Biochemist: The target is an antibiotic biosynthesis monooxygenase family protein from Mycobacterium kansasii: MATLHIEHQISDIDTWLQAFSTFAPARKQAGVSETHVWQPDDDPHYVVIHLRFPTASAVSDFRTFLREHVWSTPEASPALVGTPTALVLNEVGHDSTT

The starting nanobody, numbered sequentially along its chain, is: EVQLVESGGGLVQTGGSLRLSCTASGSLSNFNLIGWYRQVPGTQYELVAGIILDVMTYYEDSVKGRFTISRDNAKNTLYLQMNSLKPEDTGMYYCAGILKPGGRESWGQGTQVTVSS

Co-folded model of the target and the binder:
């Protein structure tokens, strides 16, 4: 199990959410099992996304798809501002206690 | 505006094949997602097969290995080859897509596929 961490600025959350929902079939095809989207409490023009994948290679392939076809295409990413940070994350620690 | 016109539906026996066609009034690259949706009576619309940003192909699990989506960009035409058809595949099939930019949907008129046992 691996996670793609994405964060970047946005021009408008409603526009971003609409574009994000358009690519739900792409996430399903890529093997994403969990999708989490957050905004910083004090910044409505920023998003943080976690996508959970079965393998690190699936994460890397989807990151390449996003870079090559979504983020490079203004019509596919109309709310994107700047350059996204996109990190392939592997868990190195876990604490299930309070 | 991009218009979509479908053809190729009909009545076929279980195990048979059909090929659906959808001609667009403009380039298929005008879509973030273009594909085939179906409505089975008593259900919502579901995406059966789609092409995303001209590079990624999506198939619903129940049709994988039986259906093939393809396109001819020179003719602005999208195809769905449906093989090994089952009665469960019976429904109204729509060519539809989500346009670049703005996310507007474009839908064809629908074509009926009926699979007899």
């Amino acid at each position: 199990m691996a996670t793609l961490h994405i964060e970047h600025q946005i021009s408008d959350i409603d526009t971003w959410l609409q574009a994000f929902s358009t690519f739900a079939p792409a996430r399903k095809q890529a093997g994403v099992s969990e999708t989490h989207v957050w905004q910083p409490d004090d910044d409505p023009h920023y998003v943080v996304i976690h996508l959970r994948f079965p393998t690190a290679s699936a994460v890397s392939d989807f990151r390449t798809f996003l870079r090559e076809h979504v983020w490079s295409t203004p019509e596919a990413s109309p709310a994107l501002v700047g350059t996204p940070t996109a990190l392939v994350l592997n868990e190195v620690g876990h604490d299930s206690t309070t | 505006e991009v218009q979509l016109v479908e053809s190729g539906g009909g009545l076929v026996q279980t195990g048979g094949s059909l090929r659906l066609s959808c001609t667009a009034s403009g380039s298929l690259s005008n879509f973030n997602l273009i594909g085939w949706y179906r409505q089975v009576p008593g259900t919502q619309y579901e995406l059966v097969a789609g092409i995303i940003l001209d590079v990624m192909t999506y198939y619903e699990d129940s049709v994988k290995g039986r259906f093939t989506i393809s396109r001819d960009n020179a003719k602005n035409t999208l195809y769905l080859q449906m093989n090994s058809l089952k009665p469960e595949d019976t429904g109204m099939y729509y060519c539809a897509g989500i346009l670049k930019p703005g996310g507007r949907e474009s839908w064809g008129q629908g074509t009926q596929v009926t699979v007899s046992s």

Structural biologist: Every structure and outcome here is computed, so better and worse refer to predictions rather than measured affinities.

Biochemist: What happens with lysine in place of the nanobody's Asn32, glutamate in place of Tyr58 and tryptophan in place of Lys100, one in each CDR?

Structural biologist: Predicted binding is far weaker. Originally, Asn32 touches the target's Phe23 and Ala76, Tyr58 lies against its Pro25 and hydrogen-bonds to its Lys28, and Lys100 meets its Glu75. The variant has no reliable docking position, and no single substitution can be blamed.

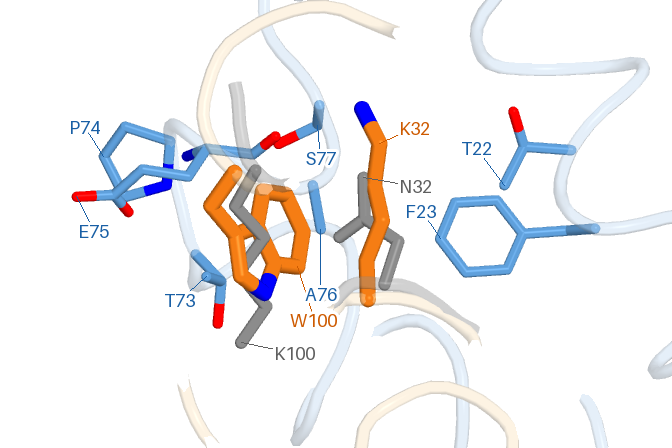
Lys32 and Trp100, overlaid on the earlier pose near target Phe23 and Glu75, with old side chains gray, new ones orange and target residues blue. These views use one predicted model apiece and draw its polar contacts as dashes; the text follows the consensus of the predictions, so the two can differ.

Biochemist: And arginine in place of Leu53, in CDR2?

Structural biologist: That is predicted to be neutral. Leucine nestles among the target's Phe23, Phe65, His69, Val70 and Ala76. Arginine gives up Val70 but hydrogen-bonds to the His69 backbone, its long stem perhaps standing in for leucine. The starting design remains the current lead.

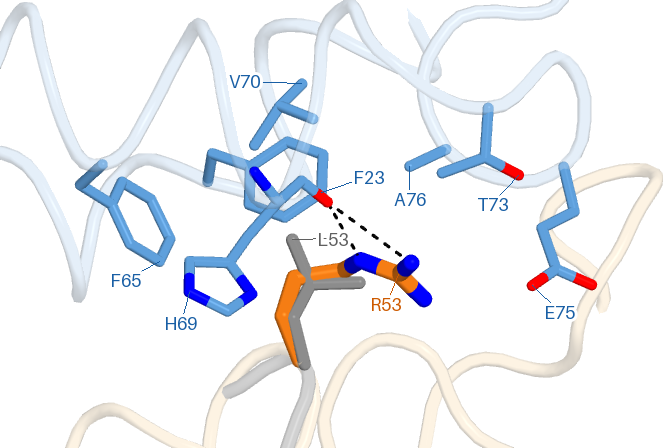
Arginine in place of Leu53, with target Phe23, Phe65 and His69.

Biochemist: What about leucine in place of Asn32, glutamate in place of Leu53 and, in CDR2, phenylalanine in place of Tyr59?

Structural biologist: Predicted binding hardly changes. Leu32 trades the target's Phe23 for Thr22, Glu53 loses its Val70 and Ala76, and residue 59 still only grazes its Gln29. Gains and losses could be cancelling.

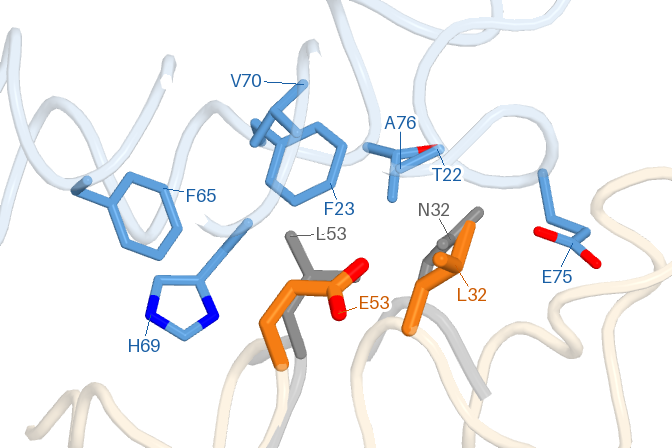
Glu53 and Leu32, with target Thr22, Phe23, Phe65 and His69.

Biochemist: Suppose we put valine in place of CDR1's Leu33, arginine in place of Leu53 and asparagine in place of Tyr59?

Structural biologist: The calculation has no preference. Val33 settles against the target's Thr22, which leucine only skims. Arg53 hydrogen-bonds to its His69 and Thr73, and the Asn59 backbone to its Gln29. The extra bonds bring no net gain, possibly because they replace bonds to water.

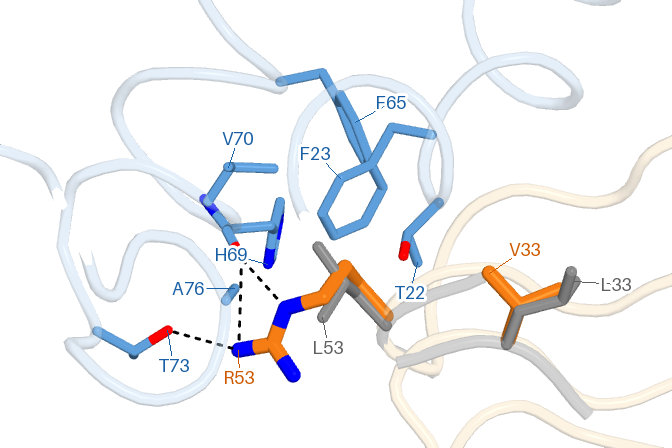
Arg53 and Val33, with target Thr22, His69 and Thr73.

Biochemist: How about valine in place of Leu53 and, in CDR3, methionine in place of Ile98 and tyrosine in place of Gly103?

Structural biologist: This is also predicted to be neutral. The shorter Val53 retains only the target's Phe23 and Phe65. Met98 meets its Thr22 as isoleucine does, and Tyr103 loses glycine's faint contact with its Gln18. Leucine's full reach seems dispensable in this combination.

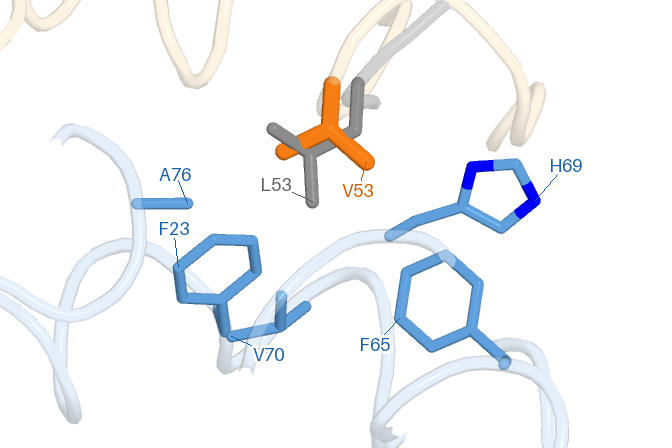
Valine in place of Leu53, with target Phe23, Phe65, His69, Val70 and Ala76.

Biochemist: What comes of aspartate in place of CDR1's Asn30, with glycine in place of Asp54 and leucine in place of Thr57 in CDR2?

Structural biologist: The variant is predicted to bind better and becomes the current lead. The contacts don't explain why. Residues 30 and 54 make no lasting target contact before or after, residue 57 still just brushes the target's Gln29, and Leu53 loses its Ala76. Glycine might ease the loop's conformation, but no substitution is isolated.

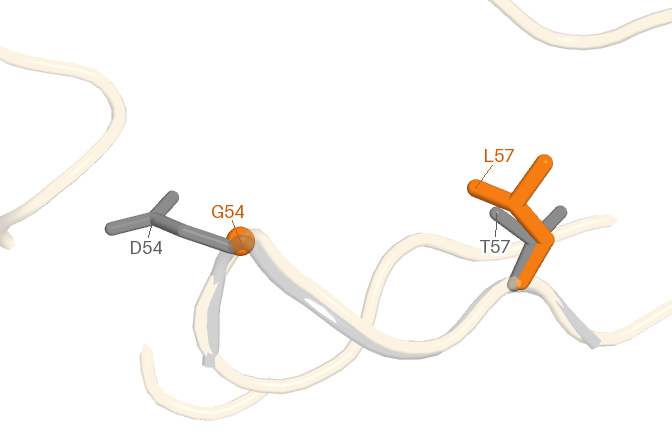
Leu57 and Gly54, with no target residue near enough to draw.

Biochemist: On that background, what does arginine in place of Tyr58 do?

Structural biologist: It is strongly disfavored by the calculation, which finds no dependable binding arrangement. Tyrosine offers a flat ring to the target's Pro25 and a hydrogen bond to its Lys28. Arginine lacks that ring, and its positive charge may repel the lysine.

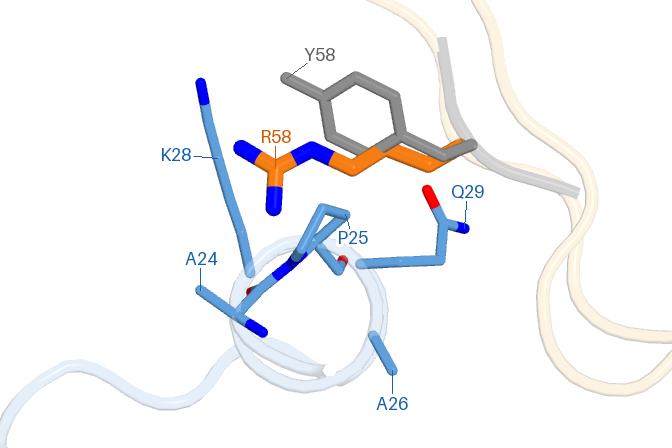
Arginine in place of Tyr58, overlaid on the earlier pose near target Pro25 and Lys28.

Biochemist: And alanine in place of Gly102, in CDR3?

Structural biologist: Predicted binding is about the same. Glycine's backbone hydrogen bond to the target's Gln18 fades to a glancing contact, so that bond appears to be expendable.

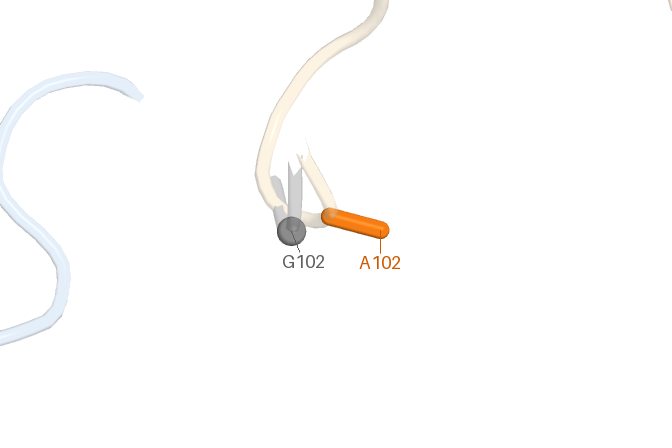
Alanine in place of Gly102, with no target residue near enough to draw.

Biochemist: What about leucine in place of Ile52, in CDR2?

Structural biologist: It is predicted to bind much worse. Both isomers touch the target's Phe23, Pro25 and Ala26, so the contacts alone give no reason. Isoleucine branches closer to the backbone, and I infer that this shape fits the helical surface better or steadies CDR2.

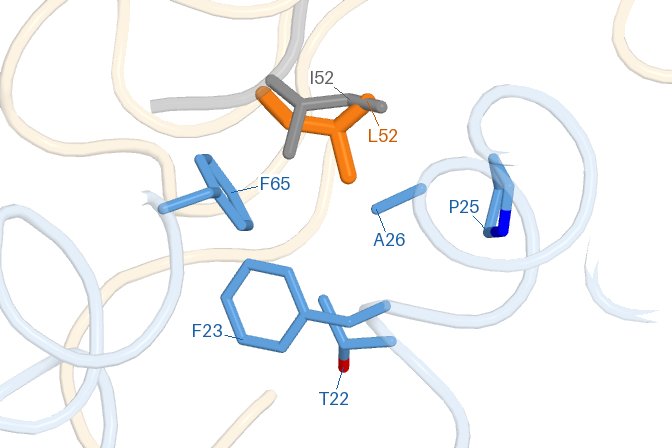
Leucine in place of Ile52, with target Phe23, Pro25 and Ala26.

Biochemist: How does asparagine in place of Pro101, in CDR3, fare?

Structural biologist: The predicted effect is neutral. Asparagine keeps proline's contact with the target's Glu75 and adds a hydrogen bond between their backbones. That may merely offset the loss of proline's rigidity.

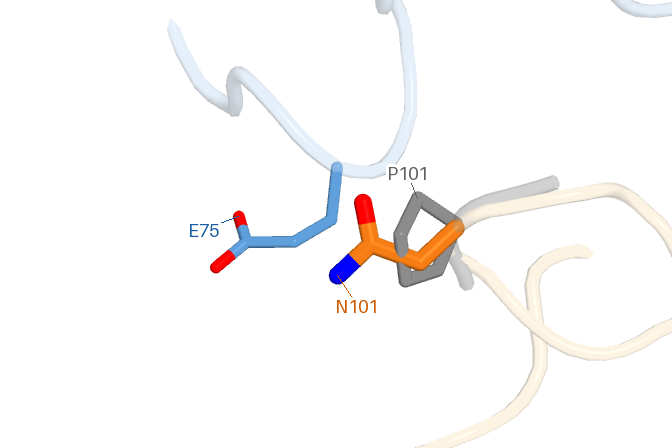
Asparagine in place of Pro101, with target Glu75.

Biochemist: And tyrosine in place of Gly102?

Structural biologist: Predicted binding is weaker. The backbone hydrogen bond to the target's Gln18 survives, but the ring finds no new partner. Since alanine is tolerated, bulk may be the problem, though the contacts don't show it.

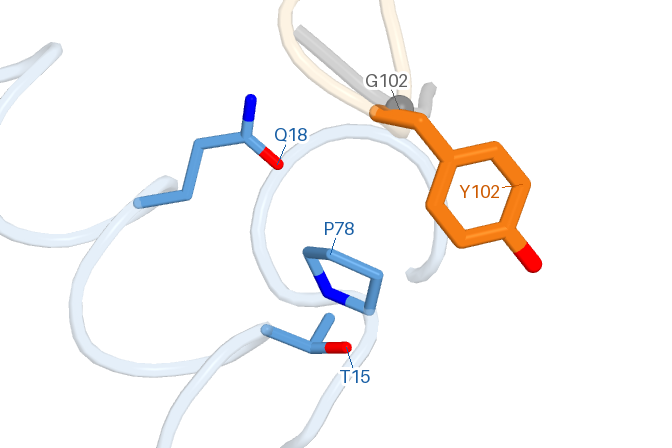
Tyrosine in place of Gly102, with target Thr15, Gln18 and Pro78.

Biochemist: What happens with leucine in place of Tyr58?

Structural biologist: That is predicted to be highly deleterious. Leucine still touches the target's Pro25 and picks up Gln29, which the binder's Met56 loses. Both the packing and the hydrogen bond with the target's Lys28 disappear, suggesting that hydrophobicity alone is insufficient.

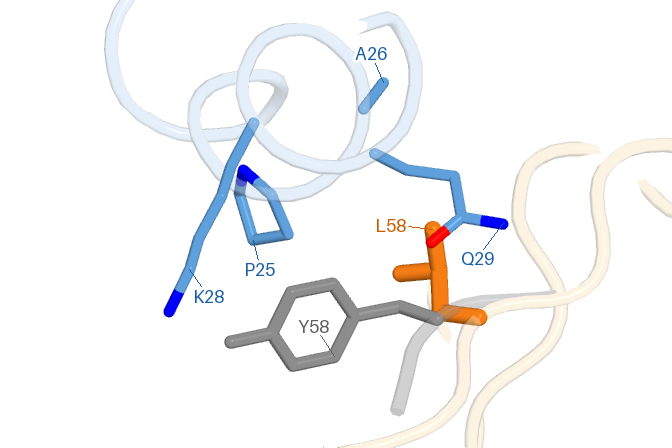
Leucine in place of Tyr58, with target Pro25, Lys28 and Gln29.

Biochemist: What about arginine in place of Lys100?

Structural biologist: The calculation disfavors it. Arginine keeps the positive charge and the contact with the target's Glu75, but the binder's neighboring Pro101 loses touch with that glutamate. The broader side chain may unsettle the loop.

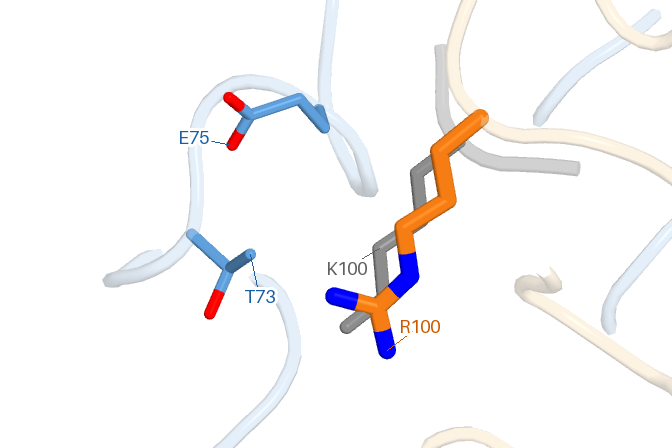
Arginine in place of Lys100, with target Thr73 and Glu75.

Biochemist: Within CDR2, how about phenylalanine in place of both Leu53 and Met56, and valine in place of Tyr58?

Structural biologist: Predicted binding is much weaker, and the nanobody shifts. Phe53 leaves the target's Phe65, His69 and Val70 for Thr22 and Ala76. Met56 spans the target's Ala26, Gln29, Phe62 and Phe65, whereas Phe56 keeps only Phe65. Val58 misses its Lys28. Losing tyrosine could suffice, so the phenylalanines can't be judged separately.

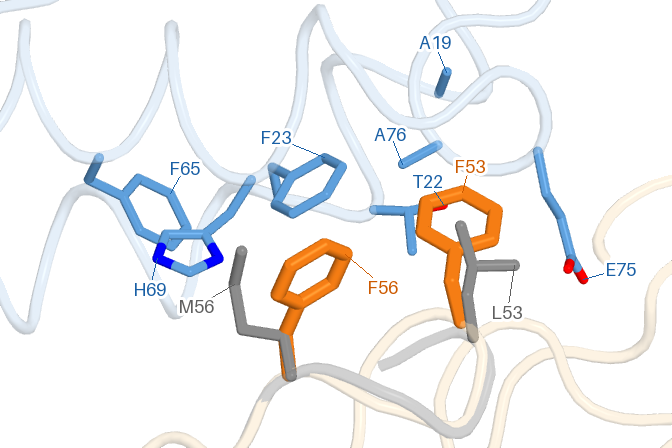
Phe53 and Phe56 near target Thr22, Phe23 and Phe65, with the old binder overlaid on the new pose.

Biochemist: And isoleucine in place of Asn32?

Structural biologist: This is predicted to be beneficial, and it becomes the current lead. Residue 32 keeps the target's Phe23 and exchanges Ala76 for Thr22, while the binder's Leu53 regains Ala76. A branched hydrocarbon plausibly suits the phenyl ring and threonine's methyl group better than a polar amide does.

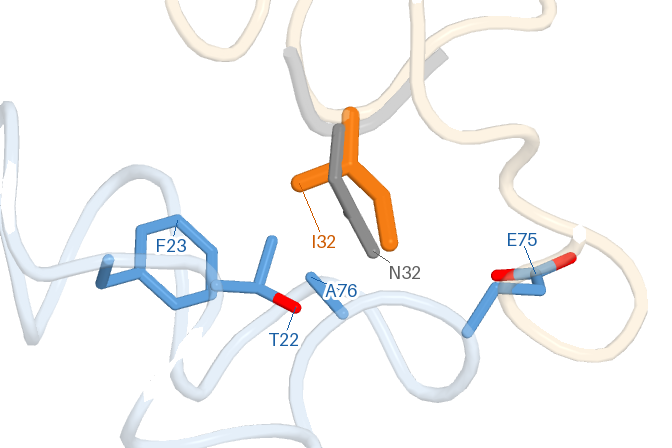
Isoleucine in place of Asn32, with target Thr22, Phe23 and Ala76.

Biochemist: With that carried forward, what does asparagine in place of Tyr58 do?

Structural biologist: The variant is predicted to bind far worse. Asparagine hydrogen-bonds to the backbone of the target's Pro25 and touches Gln29, but loses Lys28. A short polar group apparently cannot replace tyrosine's combination of ring and reach.

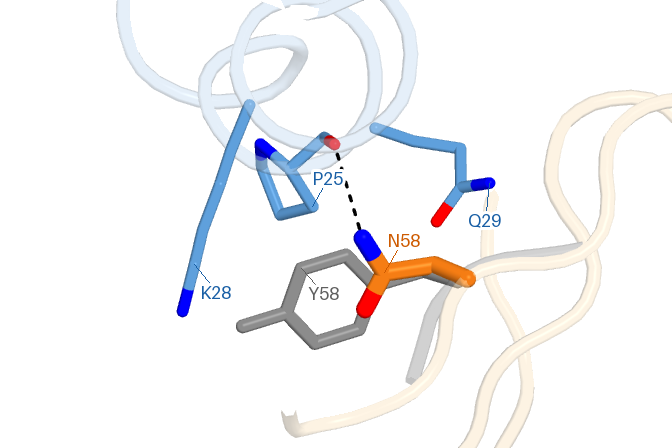
Asparagine in place of Tyr58, with target Pro25, Lys28 and Gln29.

Biochemist: What about valine in place of Ile98?

Structural biologist: Predicted binding is essentially unchanged. Either side chain rests against the target's Thr22, so isoleucine's extra carbon seems to add little.

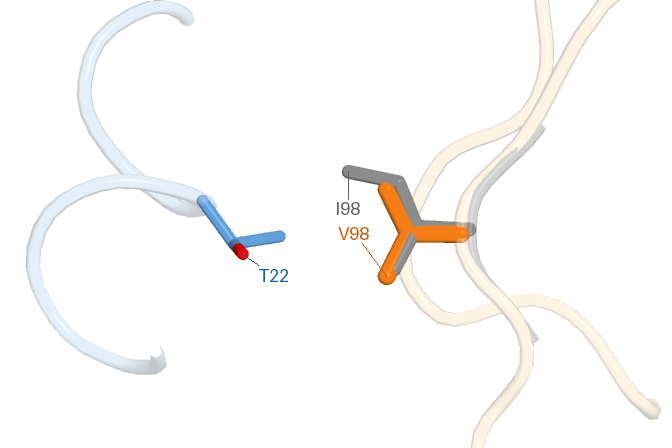
Valine in place of Ile98, with target Thr22.

Biochemist: Suppose we put methionine in place of Ile32, glutamine in place of Leu53 and aspartate in place of Tyr58?

Structural biologist: The calculation strongly disfavors that, and the nanobody docks differently. All three positions abandon their partners: Met32 meets the target's Leu17 and Val37, Gln53 its Asp14 and Leu17, and Asp58 its Gln18. Tyrosine's removal is a likely contributor, though it isn't isolated here.

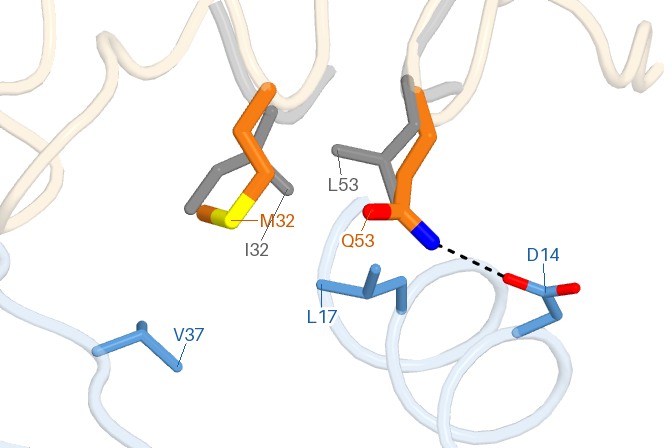
Gln53 and Met32 near target Asp14, Leu17 and Val37, with the old binder overlaid on the new pose.

Biochemist: How about valine in place of Ile32, isoleucine in place of Met56 and alanine in place of Leu57?

Structural biologist: Predicted binding is weaker. Val32 loses the target's Phe23 and only skims Thr22, Ile56 falls short of its Phe62, and residue 57 remains marginal. The binder's Pro101 gains contacts, while Leu53 and Lys100 lose some. Shorter side chains may fill the surface less well, but their effects can't be separated.

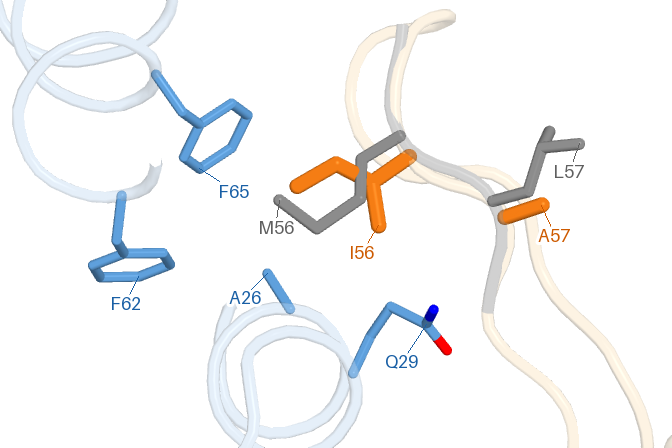
Ile56 and Ala57, with target Ala26, Gln29, Phe62 and Phe65.

Biochemist: Which design comes out best overall?

Structural biologist: The one carrying Asp30, Ile32, Gly54 and Leu57. It is predicted to bind far better than the start, with a confidently modelled interface: EVQLVESGGGLVQTGGSLRLSCTASGSLSDFILIGWYRQVPGTQYELVAGIILGVMLYYEDSVKGRFTISRDNAKNTLYLQMNSLKPEDTGMYYCAGILKPGGRESWGQGTQVTVSS

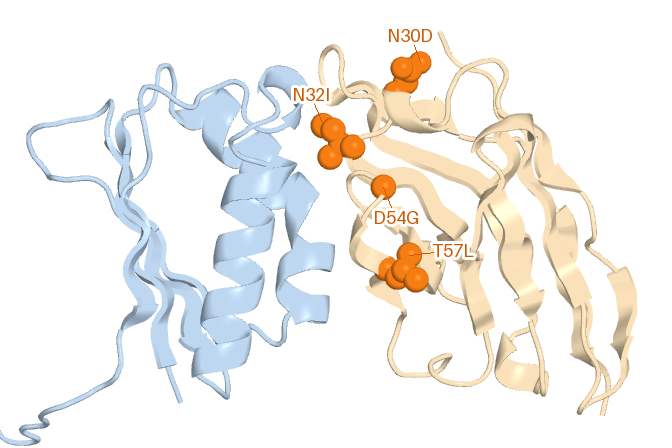
The final complex, with the target pale blue, the binder pale orange and side chains that differ from the start as orange spheres.

Biochemist: So what does this target want from a binder?

Structural biologist: The predictions favor a largely hydrophobic face against its helices, centered on CDR2. They favor Tyr58 against the target's Pro25 and Lys28, Ile52 against its Phe23, Pro25 and Ala26, and Ile32 against its Thr22 and Phe23. Lysine is preferred to arginine at binder position 100, beside the target's Glu75. The long, flexible Met56 and the Asp30, Gly54 and Leu57 set look worth keeping, although each is varied only in combination. Binder Leu47 and Val55 also make contact but are untested.

Binder position 53 tolerates varied chemistry despite its many neighbors, and positions 98 and 101 have some latitude. The predictions argue against replacing Tyr58, putting leucine at 52 or adding a bulky ring at 102, and extra hydrogen bonds alone bring no computed advantage in these variants.